# Tuning a minibinder against an enoyl-CoA reductase

The target is peroxisomal trans-2-enoyl-CoA reductase from Hyphomicrobiales, and the sequence here may be just one domain of it.

Target: MVGMTHALALEAGPRGVTVNAVAPGWVETGASTDEERRAAEATPCGRAGTPDEIAAAVGFLASPKASYINGAVLVVDGGNILQERKA

Starting minibinder, 94 residues: LNIKIKEYELDIKKPKISGDESEITKKIVKVFKKIKPHPSIVLVPDKNGNVRQFVYSDKKGKLRLKRFENLLKLPEKKRIKIKKKKLKNILKEL

The predicted pose of the binder on its target:
């Protein structure tokens, strides 16, 4: 995904087209196991994201206010990827 | 205050979507009905981390959601090549 986003962004830029990606973390769309629920509660935000929150990120990247955002991979995970880091 | 910020390639893992990922798609469609889009492509992975859907705006500013065909019978390298070609063709129309 990241490599495809970068390559397409470089090709699209001269045409005035932006290419970006959204990388969701935990997202609650329905029934979840106890394990999935506990993992989502362990995120820095203490919960899973919602489908609305993911859609908002996609909509922003497609909007005119994001017209200078090109080749970005927007992580929408409540900060979860960051807590895998140790000092 | 010791804050470490590292520049590194994101280790983008599979999404952790409980239930039906089509719920995300439904909400994307609703948002796109409310915005005035910029010419763009936004890649959205499925629950397996494969980019099987994307959204784009056409020349009239109308947003579209497209899916790639199920190419899982093909080697990954061939799947990527086909996806790139389809997206490049869409770029030519934008």
């Amino acid at each position: 995904m990241v490599g495809m986003t970068h390559a397409l962004a470089l090709e699209a830029g001269p045409r005035g087209v932006t290419v970006n990606a959204v990388a969701p973390g935990w997202v609650e769309t329905g029934a979840s196991t106890d394990e999935e629920r506990r993992a989502a509660e362990a995120t820095p935000c203490g919960r899973a994201g919602t489908p609305d929150e993911i859609a908002a990120a996609v909509g922003f990247l497609a909007s005119p206010k994001a017209s200078y955002i090109n080749g970005a991979v927007l992580v929408v995970d409540g900060g979860n990827i960051l807590q895998e880091r140790k000092a | 205050l010791n804050i470490k910020i590292k520049e590194y390639e994101l280790d983008i893992k599979k999404p952790k979507i409980s239930g039906d990922e089509s719920e995300i798609t439904k909400k994307i469609v609703k948002v796109f009905k409310k915005i005035k889009p910029h010419p763009s492509i936004v890649l959205v992975p499925d629950k397996n981390g494969n980019v099987r859907q994307f959204v784009y705006s056409d020349k009239k500013g109308k947003l579209r959601l497209k899916r790639f065909e199920n190419l899982l019978k093909l080697p990954e390298k061939k799947r990527i090549k086909i996806k790139k070609k389809k997206l490049k063709n869409i770029l030519k129309e934008l």

The site centers on a target strand, T18 to P24, which leads into a loop. One flanking helix carries M4, L8 and E11, and another carries D52, A55 and V58. The binder pairs its second strand with the target's and lays a helix on either side.

Each variant is built on the incumbent, the best design so far, and compared with it. All structures and binding effects are computed rather than measured, and they could be mistaken.

## 1. Would I28E + S40R help or hurt the interaction?

Prediction: Hurt. The variant has no reliable pose. In the incumbent, binder I28 rests on target A55 and V58, a nonpolar patch that probably suits glutamate poorly. Arginine may also crowd the spot where small S40 grazes target L61 and A62. The starting design stays.

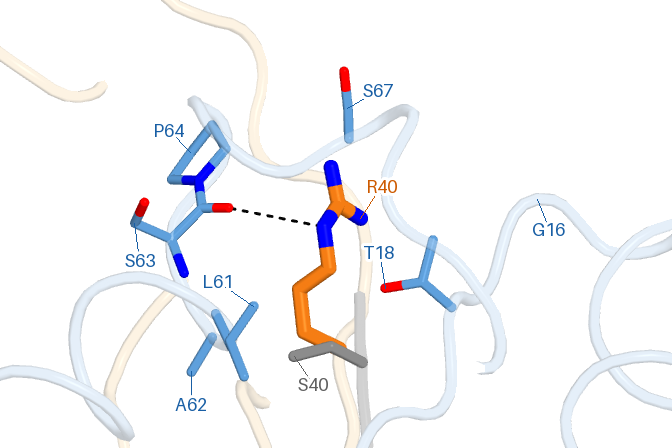
S40R near target T18, L61 and A62, with the old side chain gray, the new one orange and target residues blue. Only one of the repeated predictions is pictured each time, with dashes for its possible hydrogen bonds; the text follows the consensus of the predictions, so the two can differ.

## 2. With V31L + V42Y + K92Q, would the binder hold on more firmly?

Prediction: No, far less firmly. No dependable pose emerges. Binder V42, on the pairing strand, normally nestles against target V58, L61 and A62, where tyrosine may be too bulky. V31L also enlarges the side chain facing target A55, while K92 only brushes target R15.

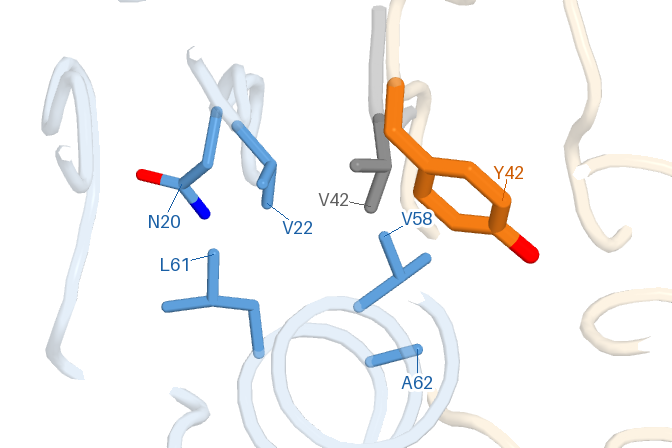
V42Y beside target V58, L61 and A62.

## 3. Does D20N + L63W + L91Q leave binding unchanged?

Prediction: Yes, essentially unchanged. Binder N20 keeps the backbone hydrogen bond to target T29, and W63 reaches target A62. On the second helix, Q91 trades leucine's nonpolar contacts with target A12 and V17 for contact with R15 and a hydrogen bond to E11. Gains and losses may cancel, and nothing is carried forward.

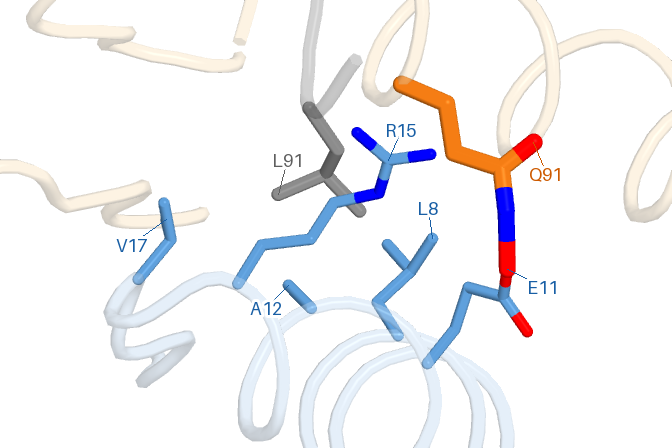
L91Q among target E11, A12, R15 and V17.

## 4. Would I24K + L87A help or hurt?

Prediction: Hurt, badly. The binder cannot be placed with confidence. Its I24 ordinarily sits among target V27, P51 and I54, and its L87 against target L8. Putting a charge into one greasy contact while trimming the other probably weakens both helices' footing.

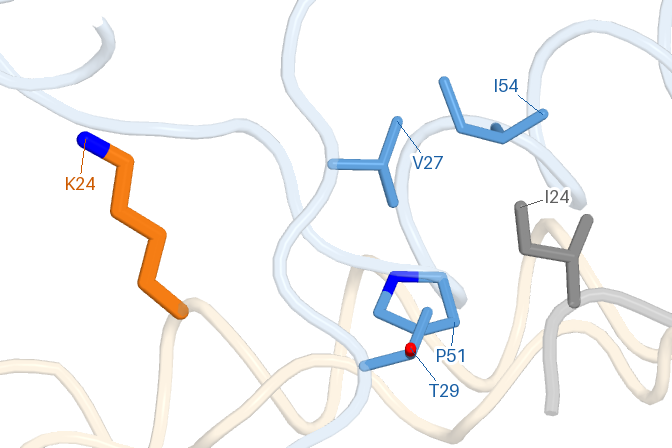
I24K near target V27, P51 and I54, with the variant laid onto the earlier design's pose.

## 5. Would K16Q + I80V + K88E give a firmer hold?

Prediction: No, about as firm as before. Binder Q16 still touches target W26, although the backbone bonds to G25 and V27 disappear. V80, like I80, only skims target M4. K88E turns a salt bridge with target E11 into a meeting of like charges, so that bridge appears dispensable. The incumbent stands.

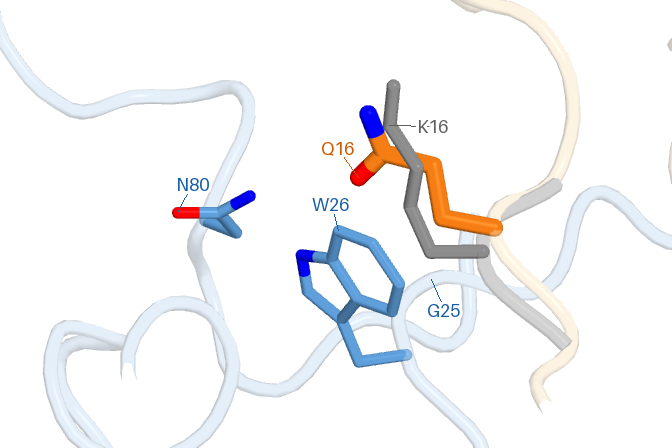
K16Q beside target G25 and W26.

## 6. Does I17S + K36G + L87M leave binding unchanged?

Prediction: No, binding goes down. The pose becomes uncertain. Serine removes much of the side chain that binder I17 lays against target V27 and T29, and glycine may loosen the loop near target P64. Methionine keeps position 87 nonpolar but changes its shape opposite target L8. Any of these could contribute.

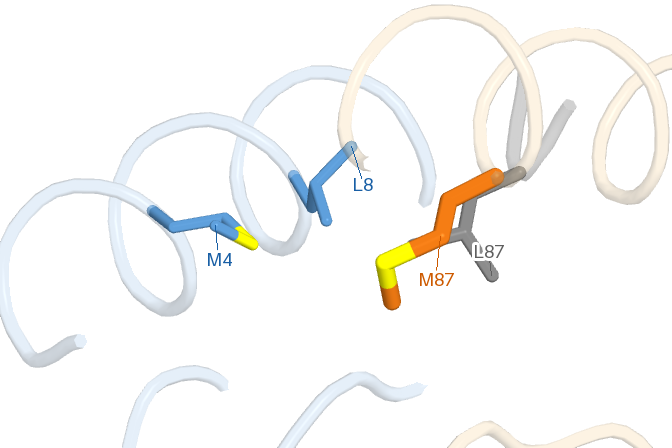
L87M near target M4 and L8.

## 7. Would K16L + S40E help or hurt?

Prediction: Hurt, by a wide margin. There is no trustworthy pose. Binder position 16, beside target W26, tolerated glutamine earlier, though leucine may differ. Both variants with a larger, charged residue at binder position 40 have fared poorly, suggesting limited room near target L61 and A62. Neither tests that alone.

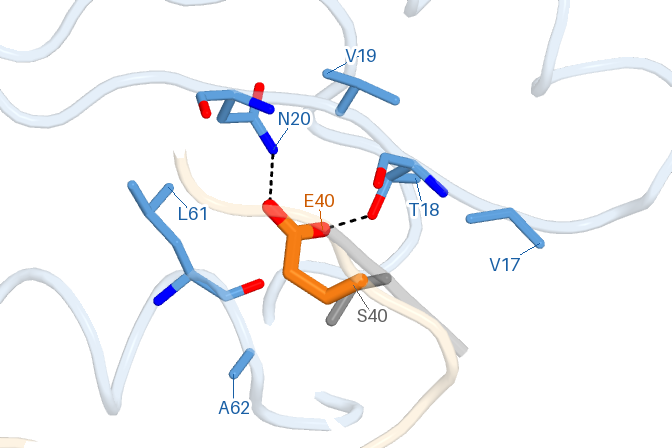
S40E near target T18, L61 and A62.

## 8. Would K13I + G19Q + I35T tighten the binder's grip?

Prediction: No, it stays about the same. Binder I13 finds target I81, Q19 grazes target E36, and T35 gives up isoleucine's contact with target G59. These loop changes seem to exchange one modest contact for another, and none is kept.

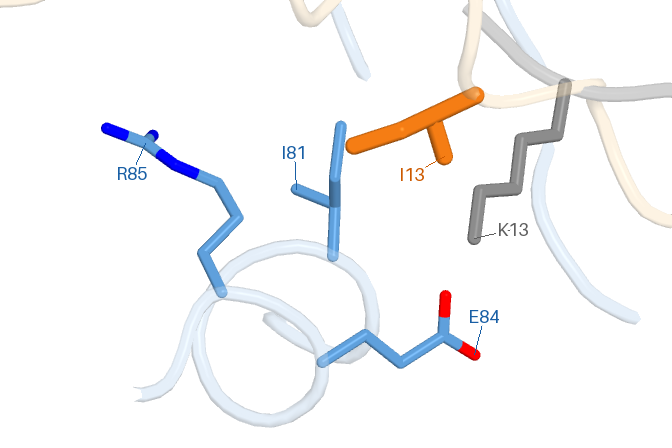
K13I near target I81, E84 and R85.

## 9. Does V42I + Y56F leave binding unchanged?

Prediction: No, binding goes up. Binder I42 keeps target V58 and L61 while losing A62, and its neighbors L43 and V44 pick up target V19 and P24. One extra carbon may seat the strand better. Position 56 has no consistent target contact before or after, but removing its hydroxyl could matter indirectly. This variant becomes the incumbent.

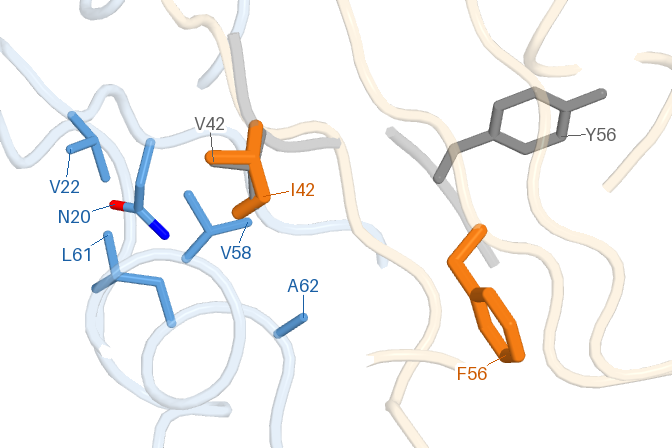
V42I and Y56F with target V58, L61 and A62.

## 10. Would F32Y + H38R + P39K help or hurt?

Prediction: Help, a great deal. Binder R38 retains histidine's hydrogen bonds to target T18 and, backbone to backbone, A62. It gives up others to the A62 and S63 backbone but reaches that of G16, plausibly thanks to its length. K39 loses proline's backbone bond to target T18, and position 32 has no lasting contact on either side of this change.

Elsewhere, binder E23 gains a hydrogen bond to target G30's backbone. The credit cannot be divided, and all three mutations are carried forward.

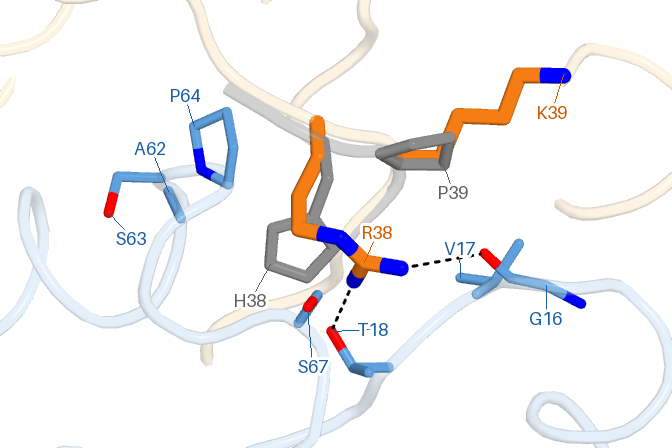
H38R and P39K near target G16, T18, A62 and S67.

## 11. With I42V + L43G + I80V, would the binder hold on more firmly?

Prediction: No, less firmly. The pose moves. Binder G43 keeps its backbone bonds to target N20 and V22 but loses leucine's contacts with M1 and A21, suggesting that strand pairing needs side-chain support. V80 retains target M4 but drops G3 and A7, and V42 undoes an earlier mutation.

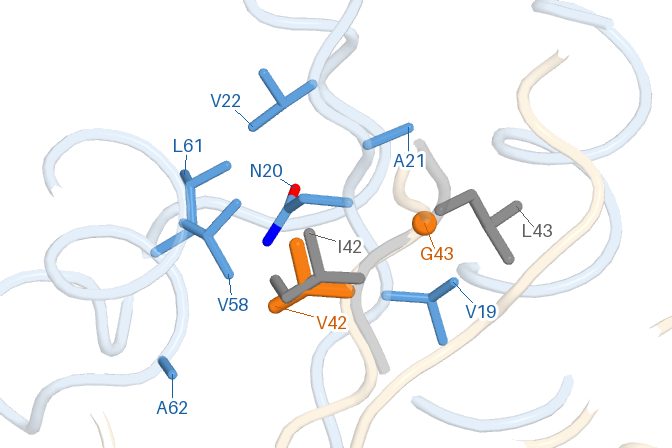
L43G and I42V near target N20, A21, V22 and V58.

## 12. Does F56E + E76V leave binding unchanged?

Prediction: No, binding drops sharply. In this incumbent, binder F56 lies against target V58 and A62, and E76 hydrogen-bonds to target G3's backbone. Both replacements lose these contacts, and the binder shifts. Glutamate probably suits the nonpolar patch poorly, while valine's side chain cannot hydrogen-bond.

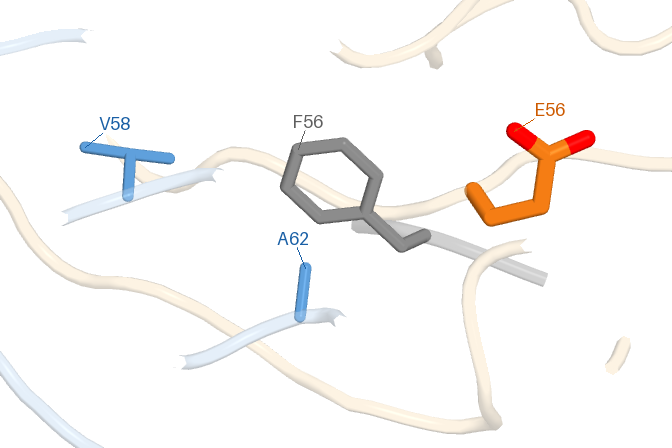
F56E beside target V58 and A62.

## 13. Would K27P + I42T help or hurt?

Prediction: Hurt, severely. Proline removes binder K27's salt bridge with target D52 and may distort the first helix. Smaller, more polar T42 still meets target V58 but no longer L61. The pose changes, possibly because both helix and strand lose support.

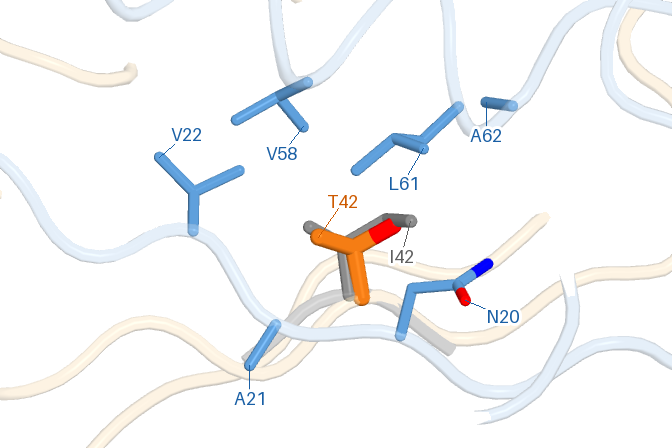
I42T near target V22, V58 and L61.

## 14. Would I24F + K27R + I80V give a firmer hold?

Prediction: No, a much weaker one. Binder R27 preserves the salt bridge with target D52. F24 keeps target P51 and I54 but loses V27, V80 loses target G3 and M4, and binder E23's bond to target G30 disappears. A rigid ring may fit position 24 poorly, though the shorter V80 could share the blame.

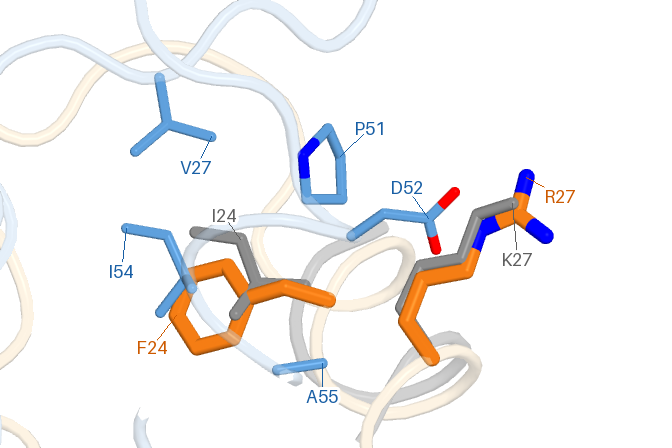
I24F and K27R near target V27, P51, D52 and I54.

## 15. Does I28Y + K83E leave binding unchanged?

Prediction: No, binding falls steeply. Binder Y28 adds target I54 to its contacts with A55 and V58, but its bulk may disturb the helix, since nearby E23 loses its bond to target G30. E83 keeps target M4 and loses L8, bringing a carboxylate to a nonpolar surface.

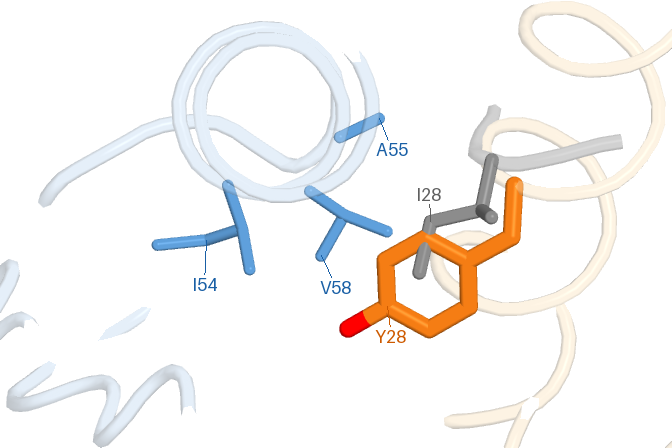
I28Y against target I54, A55 and V58.

## 16. Would K39E + K84S help or hurt?

Prediction: Hurt, substantially. Binder position 39 only brushes target G16, V17 and T18 with either charge. S84 loses lysine's contact with target A7, and the pose shifts. These small local changes do not explain so large a drop.

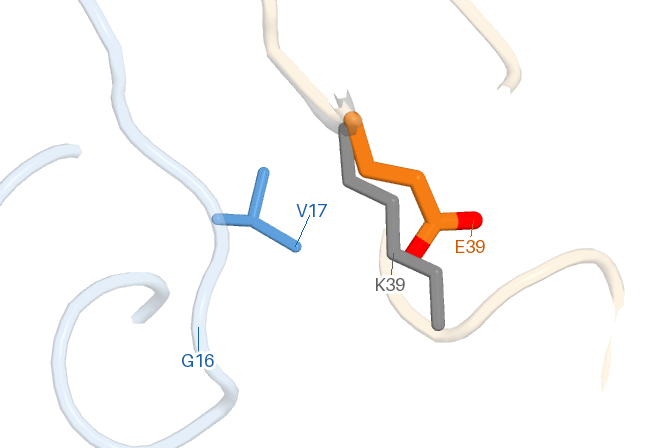
K39E near target G16 and V17.

## 17. With R79Q + K83L, would the binder hold on more firmly?

Prediction: Yes, more firmly. Binder Q79 still touches target M4, and L83 still meets M4 and L8. The partners are the same, but uncharged side chains probably suit this greasy face better. Binder L43 also gains target M4, and K84 forms a salt bridge with target E11. The pair joins the incumbent.

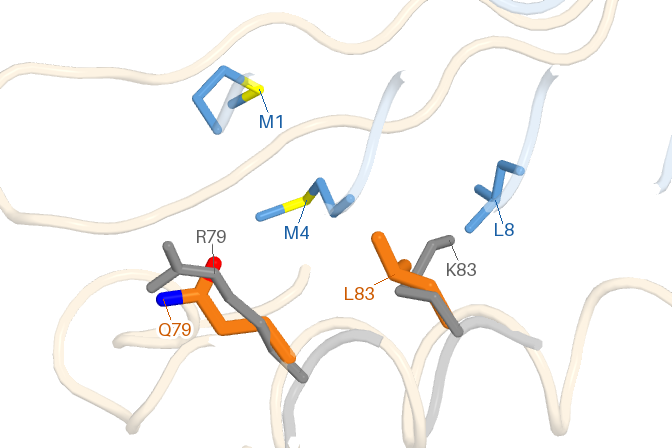
K83L and R79Q beside target M1, M4 and L8.

## 18. Does I42L + L43D leave binding unchanged?

Prediction: No, binding goes down. Binder L42 adds contacts with target N20 and A62. D43 keeps the strand's backbone bonds and touches target A21, but loses M1 and M4. As with glycine, the loss of a nonpolar side chain here is a likely cost, although position 42 changes in both variants.

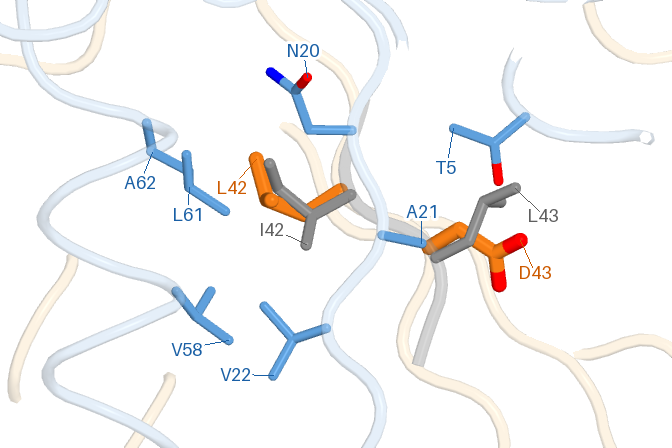
L43D and I42L near target N20, A21, V58 and L61.

## What this target wants

The best design is variant 17, carrying F32Y + H38R + P39K + V42I + Y56F + R79Q + K83L. It has a confidently modeled interface and is predicted to bind far better than the start.

Final sequence: LNIKIKEYELDIKKPKISGDESEITKKIVKVYKKIKPRKSIILVPDKNGNVRQFVFSDKKGKLRLKRFENLLKLPEKKQIKILKKKLKNILKEL

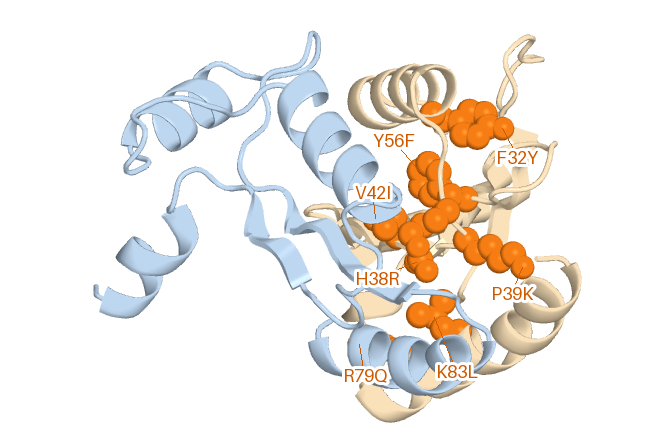
The final complex, with the target pale blue, the binder pale orange and side chains that differ from the start as orange spheres.

The predictions favor a paired strand backed by well-fitted nonpolar side chains. Binder I41 and L43 make the backbone bonds, I42 meets target V58 and L61, and L43 covers target M1, M4 and A21. Binder F56 adds an aromatic ring against target V58 and A62.

On the first helix, they favor medium-sized aliphatic residues at binder positions 24 and 28, and a positive charge at 27 facing target D52. On the second, they favor I80, L83 and L87 along the target's M4 and L8 face, with K84 near target E11. In the loop before the pairing strand, the favored combination has R38 hydrogen-bonding to target G16 and T18, followed by K39.

The predictions disfavor charged or aromatic residues at binder positions 24 and 28, large charged residues at 40, tyrosine or threonine at 42, glycine or aspartate at 43, glutamate at 39, 56 or 83, and proline at 27. Because every variant combines mutations, each of these preferences remains an inference.